# Designing a minibinder against galactonate dehydratase

This site on bacterial galactonate dehydratase poses a problem of mixed chemistry: acidic, basic and nonpolar side chains lie among serines on several helices and loops, and a binder has to accommodate them together. All structures and outcomes here are computed predictions, with no experiment behind them.

Target sequence: MKITDIKTYLVSTLRQNWLFVKVLTDEGIHGWGEASVEGQEMAVEQSIHVLAKRSVIGDDPRNIEKIWQKMYRHGFWKGGFIYMSAMSAIDQALWDINGKIYNIPVYMLLGGAVRDKIRTYTHASNAESALKAIEMGFDGIKTGGGKSGLIYDPASDIEFLDENLASIRRAIGKDKVICIDSHGQSAPAEAIKLLEVAAKHNVYFYEEPIPPENSAAYKRIRDNSSKVPIATGERLFSRFEFREIVENQLVDIVQPDICHCGGITEIRKIASMVEPYHIRFAPHNPNGPVATAASLHVSAATQNFDILEFAASSVYERADIFNISLKPENGYFPLPEGPGLGIELDEKAFEKYPYIYKQYEPRYKVDGSVAEI

Starting minibinder, 69 residues: GMTVEEIMEEIHKMSEEELKEMKEELEEMLENGDYDLLSGSDSDFNREDIEELLDMVIFELYEFKLERR

In silico complex, binder last:
């Protein structure tokens, strides 16, 4: 069996364009993958075609690890979100093909399920949307670390977060998950104050309290805030970029994204690398239905898995492009069914959702200087 | 004007047809960058508020789809 072609598809949603990959073989078996990267989809798409020509077409799809190593090493330039996202989509598709070859779910190729259901949360910004998320079957929500809008004012964020978390907690109760994500907006001193607020409301984890690139700053935060688990990882691409935060135990939770970290192959290595340090694995997943299916398989088979992010509204609005239900009940997804990833896409339906250029809105500080988005 | 949360409370009560109409209005607001149409002439709404209202409408419409299965 040989890989004969790789096709890409851009499908618009409310917040981004999903980027799907279809890997074709000479025996009529195909695999699906996803490389969704908000605002960078076209750059990733071109990288997929470069990888396809150089390292993938003509190879046996059963040699998943060899193809992964060729993609990673034979380009000379390693890492970064564009290149690793392209690799991630191709890798997901190879696992889908192999599940179909052997007529079993991908999690069986990974050694079998260690759990019978997969805990999940979605996004919500206030009490009313959090209540709706619980009614839709989620075990909790993730919200921002401050006020939204064009102006970042850290002085107002502490009071806003305290009030908003109190309101959400009152609405959904003590046993539901509340997570926070700051997108690395804060300086370390501000992050320590926000973590103190989060601790008052039994926050499950705090994601990216500061920018991800400075391990010494993470150590400062960890040394001064011990009550709220700290999470990071969506902007770390490959196990090599996770090494320092793991070896120095700077976080309690790692959040590799299956669309960015190197795919199913690499996310399993990342999860295994952190387990001896008692670090939990909570995949980042604001992505589409293929990335969600891939994440479910990895979560099913991975011992230190904690909870899965799911971008419910975008996926539900596009439910006509895929053939499965992605609705949790009582806080959990069931295990995926069927061979491979257990999902097929309807290519004719993609025509309804052509690529639409989308960009993040700019953000500024009170003095007009540039803030994080 | 109504708050985002008060509008969300009203969304729970809407018929499927009302939800489809509201979805189109919210999508138009996001395309045009004009958020005043929802809360009158003195709106404090930002883009993220409109996106979350749209999320709520999508969840309600999805439930109608599930009932038909």
């Amino acid at each position: 069996m040989k890989i004969t072609d790789i096709k890409t598809y851009l499908v618009s949603t409310l917040r981004q364009n999903w980027l799907f990959v279809k890997v074709l073989t000479d025996e009529g078996i195909h695999g699906w993958g996803e490389a969704s990267v908000e605002g960078q989809e076209m750059a990733v798409e071109q990288s997929i075609h470069v990888l396809a020509k150089r390292s993938v077409i003509g190879d046996d799809p059963r040699n998943i690890e060899k193809i992964w190593q060729k993609m990673y090493r034979h380009g000379f330039w390693k890492g970064g979100f564009i290149y690793m996202s392209a690799m991630s989509a191709i890798d997901q598709a190879l696992w889908d093909i192999n599940g179909k070859i052997y007529n079993i779910p991908v999690y069986m190729l990974l050694g079998g399920a260690v759990r019978d259901k997969i805990r999940t949360y979605t996004h919500a910004s206030n009490a009313e949307s959090a209540l709706k998320a619980i009614e839709m079957g989620f075990d909790g929500i993730k919200t921002g670390g401050g006020k939204s809008g064009l102006i970042y004012d850290p002085a107002s964020d502490i009071e806003f977060l305290d009030e908003n978390l109190a309101s959400i907690r009152r609405a959904i109760g003590k046993d539901k998950v509340i997570c926070i994500d700051s997108h690395g907006q804060s300086a370390p001193a501000e992050a320590i104050k926000l973590l103190e607020v989060a601790a008052k409301h039994n926050v499950y984890f705090y994601e990216e309290p500061i920018p991800p690139e400075n391990s010494a700053a993470y150590k400062r935060i960890r040394d001064n805030s011990s009550k709220v688990p700290i999470a990071t990882g969506e902007r770390l691409f490959s196990r090599f970029e996770f090494r320092e935060i793991v070896e120095n135990q700077l976080v309690d939770i790692v959040q590799p994204d299956i669309c960015h970290c190197g795919g199913i192959t690499e996310i399993r290595k990342i999860a295994s690398m952190v387990e001896p340090y008692h670090i939990r694995f909570a995949p980042h997943n604001p992505n589409g239905p293929v990335a969600t299916a891939a994440s479910l398989h990895v979560s099913a088979a991975t011992q230190n898995f904690d909870i899965l992010e799911f971008a419910a509204s975008s996926v539900y609005e596009r439910a006509d492009i895929f053939n499965i239900s992605l609705k949790p009940e009582n806080g959990y997804f069931p295990l995926p069914e069927g061979p491979g990833l257990g999902i097929e896409l309807d290519e004719k339906a993609f025509e309804k959702y052509p690529y639409i250029y989308k960009q993040y809105e700019p953000r500024y500080k009170v003095d007009g200087s540039v803030a994080e988005i | 004007g109504m708050t985002v949360e008060e509008i969300m409370e009203e969304i729970h009560k809407m018929s499927e047809e009302e939800l489809k109409e509201m979805k189109e209005e919210l999508e138009e607001m996001l395309e045009n960058g004009d958020y005043d149409l929802l809360s009158g002439s003195d709106s404090d709404f930002n883009r993220e508020d409109i996106e979350e209202l749209l999320d709520m409408v999508i969840f309600e419409l999805y439930e109608f789809k599930l009932e038909r299965r």

The binder's helix 3 supplies most of the interface, with help from helices 1 and 2. Each mutant is made from, and compared with, the best design so far, which I call the baseline.

## Helix 3 against target L14, R15 and K132

Once E51F and M56Y are introduced, the design is predicted to bind more tightly. Both swaps sit on helix 3. Binder E51 only grazes target L14 and R15, whereas F51 rests against both. Y56 keeps the methionine's contacts with target S129 and K132, and adds packing and a hydrogen bond to E128. Binder E48 also gains a salt bridge to target R15, though E52 loses some hydrogen bonds. The rings plausibly cover more surface, but I can't divide the credit. Both swaps join the baseline.

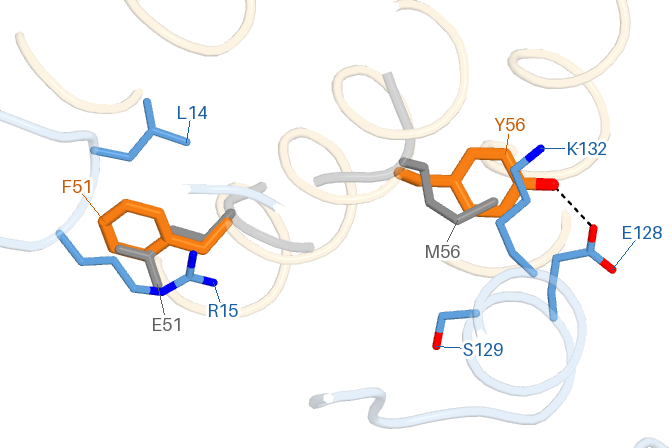
E51F and M56Y beside target L14, R15, E128, S129 and K132, with old side chains gray, new ones orange and target residues blue. Throughout, dashed lines are the polar contacts of just the one model drawn; a bond that most other predictions lack is treated as absent in the text.

The predicted interaction between the target and the V4E/E60L mutant suffers badly. On helix 3, L60 gives up the glutamate's salt bridge and most of its contact with target K132. Position 4, on helix 1, skims target N126 either way, but neighboring E5 loses its hold on target N126 and the A127 and E128 backbone. The cost could come from the lost charge pair or from extra acid unsettling helix 1.

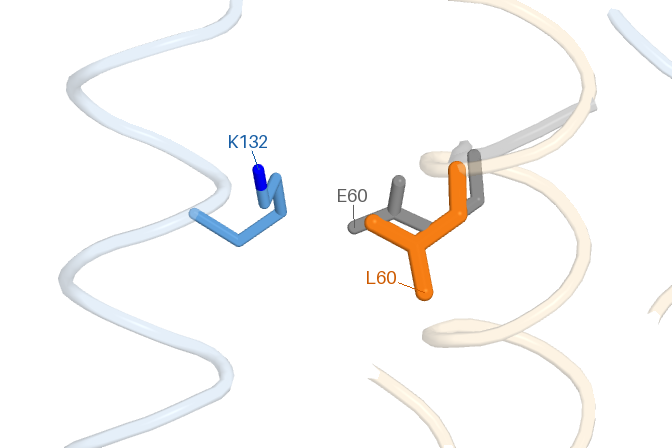
E60L beside target K132.

The interaction made by the F51E/Y56H mutant loses predicted strength against the baseline. Binder E51 forms a salt bridge with target R15, but it leaves L14, and binder E48 loses its own bridge to that arginine. The smaller H56 keeps only target K132, dropping E128 and S129. Reduced coverage at either position could explain the loss.

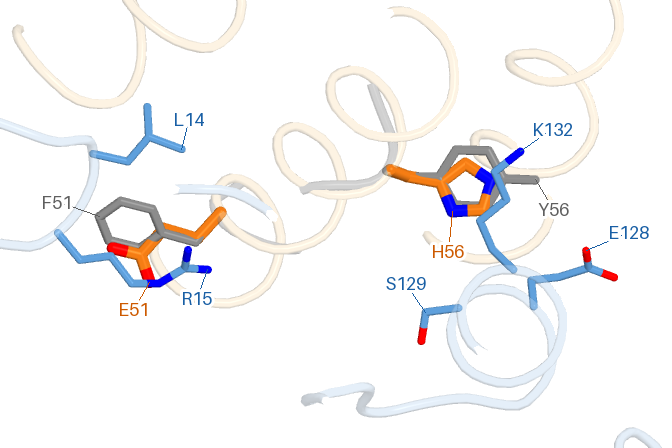
F51E and Y56H with target L14, R15, E128, S129 and K132.

## Polar contacts at target E317, S313 and S148

Here's my read on K23R with E60D: probably a loss in affinity, going by the prediction. On helix 2, K23 forms a salt bridge with target E317. R23 instead bonds to that residue's backbone and lies near the like charge of target R318. The shorter D60 keeps the bridge to target K132 but loses the packing, and binder E5 again sheds its backbone hydrogen bonds to the target. Conserving charge does not guarantee the same fit.

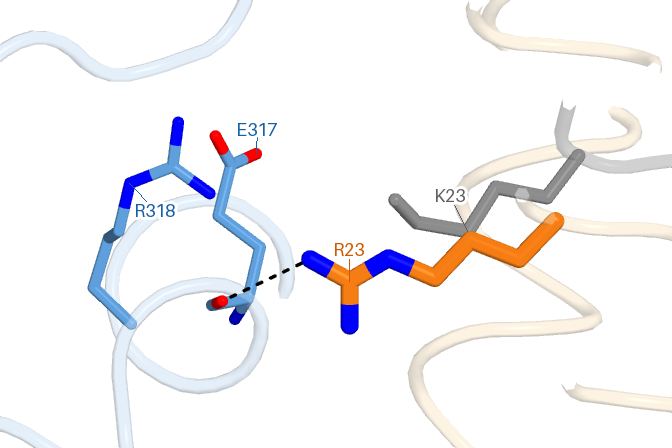
K23R near target E317 and R318.

What the H12W/D55Q mutant does to modelled binding is reduce it. On helix 3, D55 pairs with target R15 and hydrogen-bonds to S313. Neutral Q55 holds S313 and reaches the target's H123 backbone, but forfeits the salt bridge. I suspect that charge matters, although W12 also loses the histidine's faint touch on target K132 and adds bulk to helix 1.

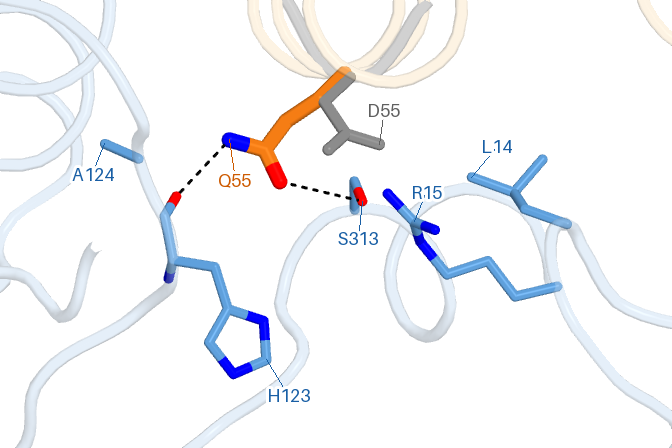
D55Q among target L14, R15, H123, A124 and S313.

E48G with L54M on the target: a probable wash, as computed. Glycine removes binder E48's salt bridge to target R15 and its packing against S148, while M54, further along helix 3, meets target L14 as leucine does. The E48 contacts look dispensable, unless methionine is compensating. Neither swap is kept.

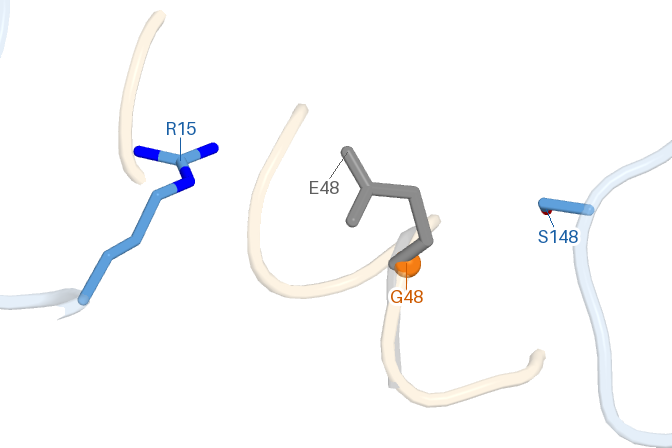
E48G beside target R15 and S148.

## Around target M136, Y316 and K327

Once F51Y and E63K are introduced, the design is predicted to bind neither more tightly nor more weakly. Y51 covers target L14 and R15 like phenylalanine, suggesting that either ring serves. Late in helix 3, K63 turns a salt bridge with target K132 into a like-charge encounter, but it pairs with target E135 and still touches M136. Those effects may cancel, and the baseline stands.

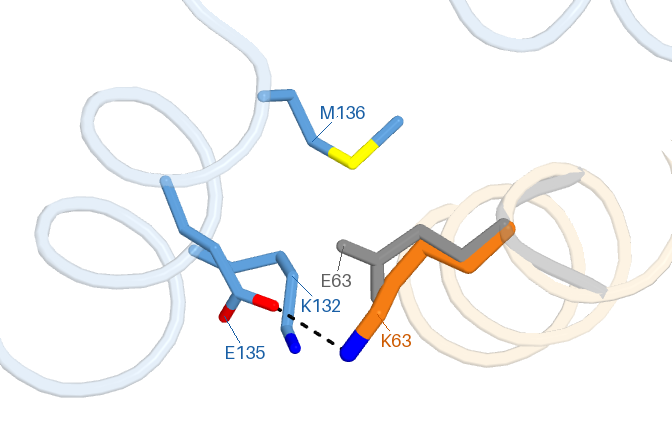
E63K with target K132, E135 and M136.

The interaction between the target and the R47K/Y62N mutant is expected to suffer heavily. At the start of helix 3, K47 retains the arginine's packing against target E361. Near the other end, binder Y62 lies against target Y316, and N62 exchanges that contact for a hydrogen bond to K327. The missing ring is my main suspect, since a small amide buries much less surface, though binder N46 also loses a bond to the target's S148 backbone.

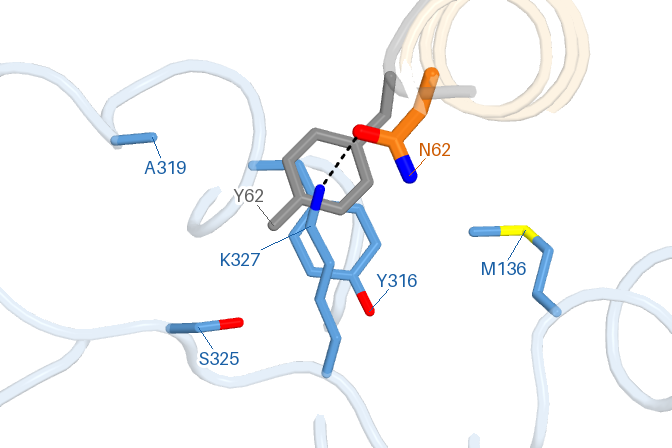
Y62N among target M136, Y316, A319, S325 and K327.

The interaction made by the L66M/R69K mutant keeps the predicted strength of the baseline. M66, on helix 3, loosens the leucine's contact with target K327, while binder Y62 picks up packing on K327 and M136, perhaps making up the difference. Terminal residue 69 has no lasting target contact in either form. Neither swap carries forward.

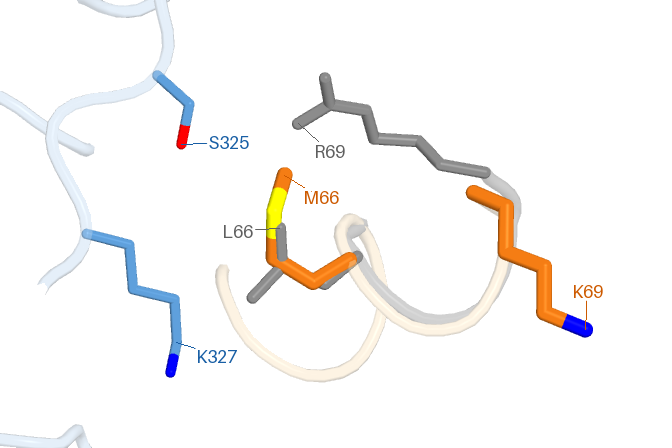
L66M and R69K with target S325 and K327.

## The middle of helix 3 and its partners

My read on F59L with E60F: probably no real difference in modelled affinity. L59 stays against target K132, A312, S313 and Y316 but no longer reaches M136. F60 lies along target K132 without a salt bridge, and binder Y56 loses target E128. The baseline stays, but the result suggests that position 60 can do without its charge in this pairing, perhaps because the ring packs against the lysine's hydrocarbon stem.

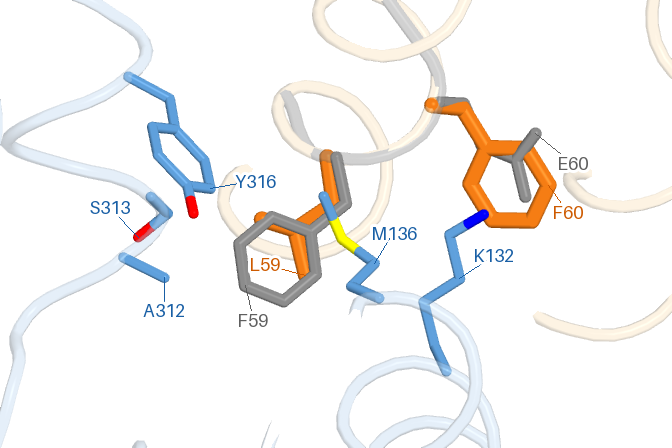
F59L and F60's parent position, swapped as E60F, with target K132, M136, A312, S313 and Y316.

What the L38K/F51E mutant does to predicted binding is weaken it. Binder loop residue 38 makes no sustained target contact before or after. E51 again abandons target L14 and bridges to R15, while binder E48 loses its bridge. The repeat strengthens the case for a ring at 51, although K38 could be affecting the binder's own fold.

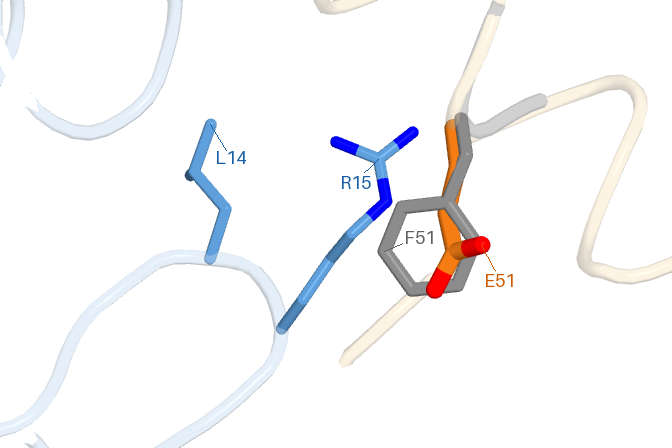
F51E beside target L14 and R15.

F59M with E63Q on the target: a probable improvement in computed binding. M59 touches the same target residues as phenylalanine (K132, M136, A312, S313 and Y316), and its flexible chain may settle among them more comfortably. Q63 replaces the salt bridge with hydrogen bonds to both target K132 and E135, keeping M136. A neutral amide plausibly suits a spot between opposite charges, but neither swap is tested alone. Both enter the baseline.

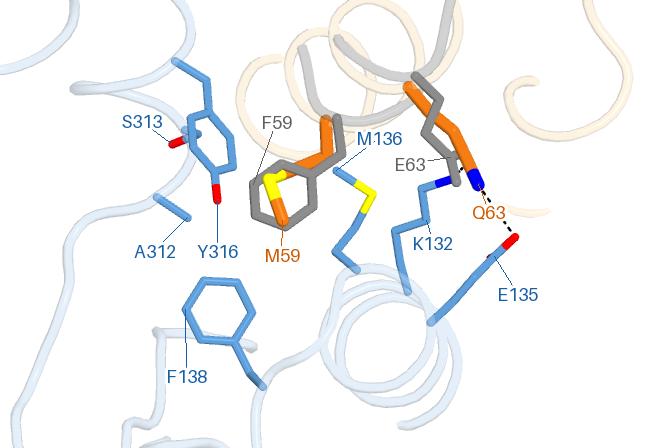
F59M and E63Q among target K132, E135, M136, F138, A312, S313 and Y316.

Once D55T and E60P are introduced, the design becomes a far weaker binder in the prediction. It cannot be placed reliably on the target, so its contacts are unknown. The swaps remove the acids that pair with target R15 and K132, and proline, lacking a backbone amide hydrogen, may disrupt helix 3 itself.

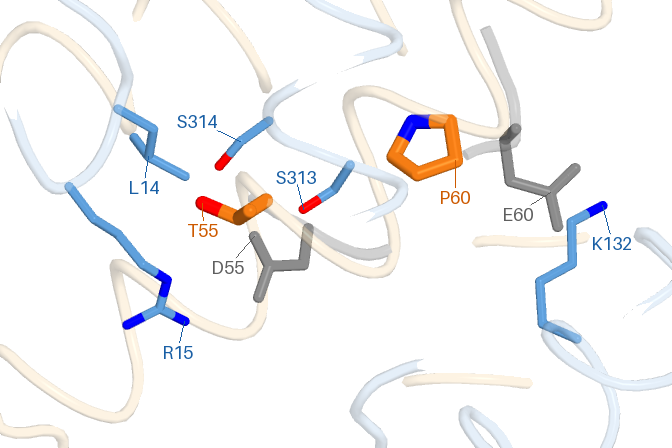
D55T and E60P laid onto the baseline's pose, with target L14, R15, K132, S313 and S314.

The modelled interaction between the target and the L19A/D49E mutant is essentially unaffected. Binder position 19, on helix 2, has no stable contact with the target, and either acid at 49, on helix 3, merely brushes target S148. Binder R47 loses a hydrogen bond to the target's Q359 backbone at no evident cost. These swaps are not kept.

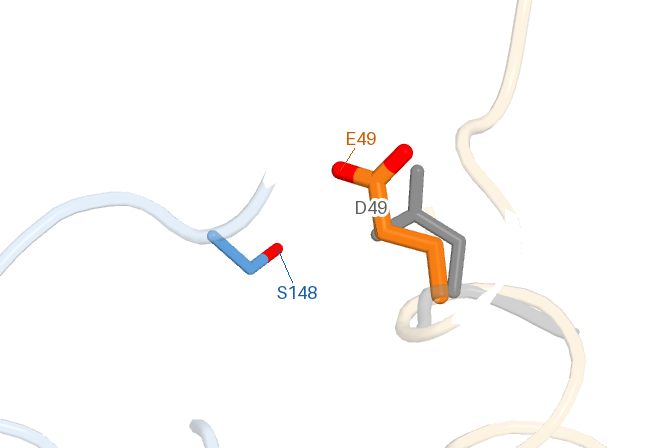
D49E beside target S148.

## The whole interface

The best design overall carries E51F, M56Y, F59M and E63Q, and is predicted to bind better than the start.

Final sequence: GMTVEEIMEEIHKMSEEELKEMKEELEEMLENGDYDLLSGSDSDFNREDIFELLDYVIMELYQFKLERR

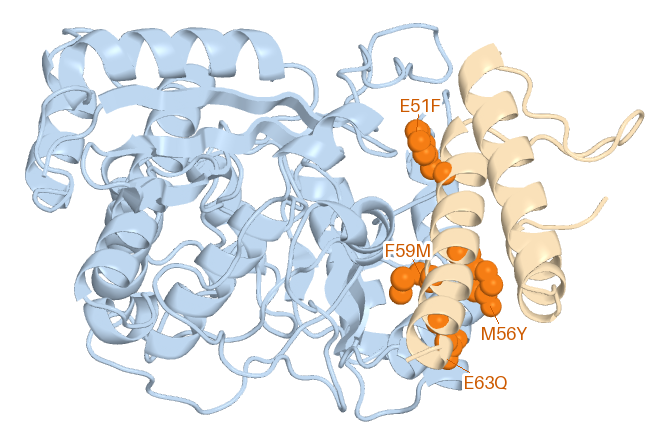
The final complex, with the target pale blue, the binder pale orange and the side chains from E51F, M56Y, F59M and E63Q as orange spheres.

The predictions favor a helix 3 that lays large side chains across this mixed surface, though every lesson here is inferred from paired swaps. They favor aromatic rings at binder 51, over target L14 and R15, and at 62, against target Y316, along with a tyrosine at 56 that reaches target E128. A nonpolar residue suits binder 59, with methionine doing best alongside a glutamine at 63 that links target K132 and E135.

Among the charges, they favor keeping binder D55 opposite target R15 and K23 opposite target E317. Binder 60 seems to need a side chain that packs against target K132, as glutamate and phenylalanine do. Positions 48, 49, 54, 66 and 69 tolerate the swaps tried. The things to avoid are trading interface rings for smaller polar groups, disturbing the hydrogen bonds from binder E5 to the target backbone, and putting proline in helix 3.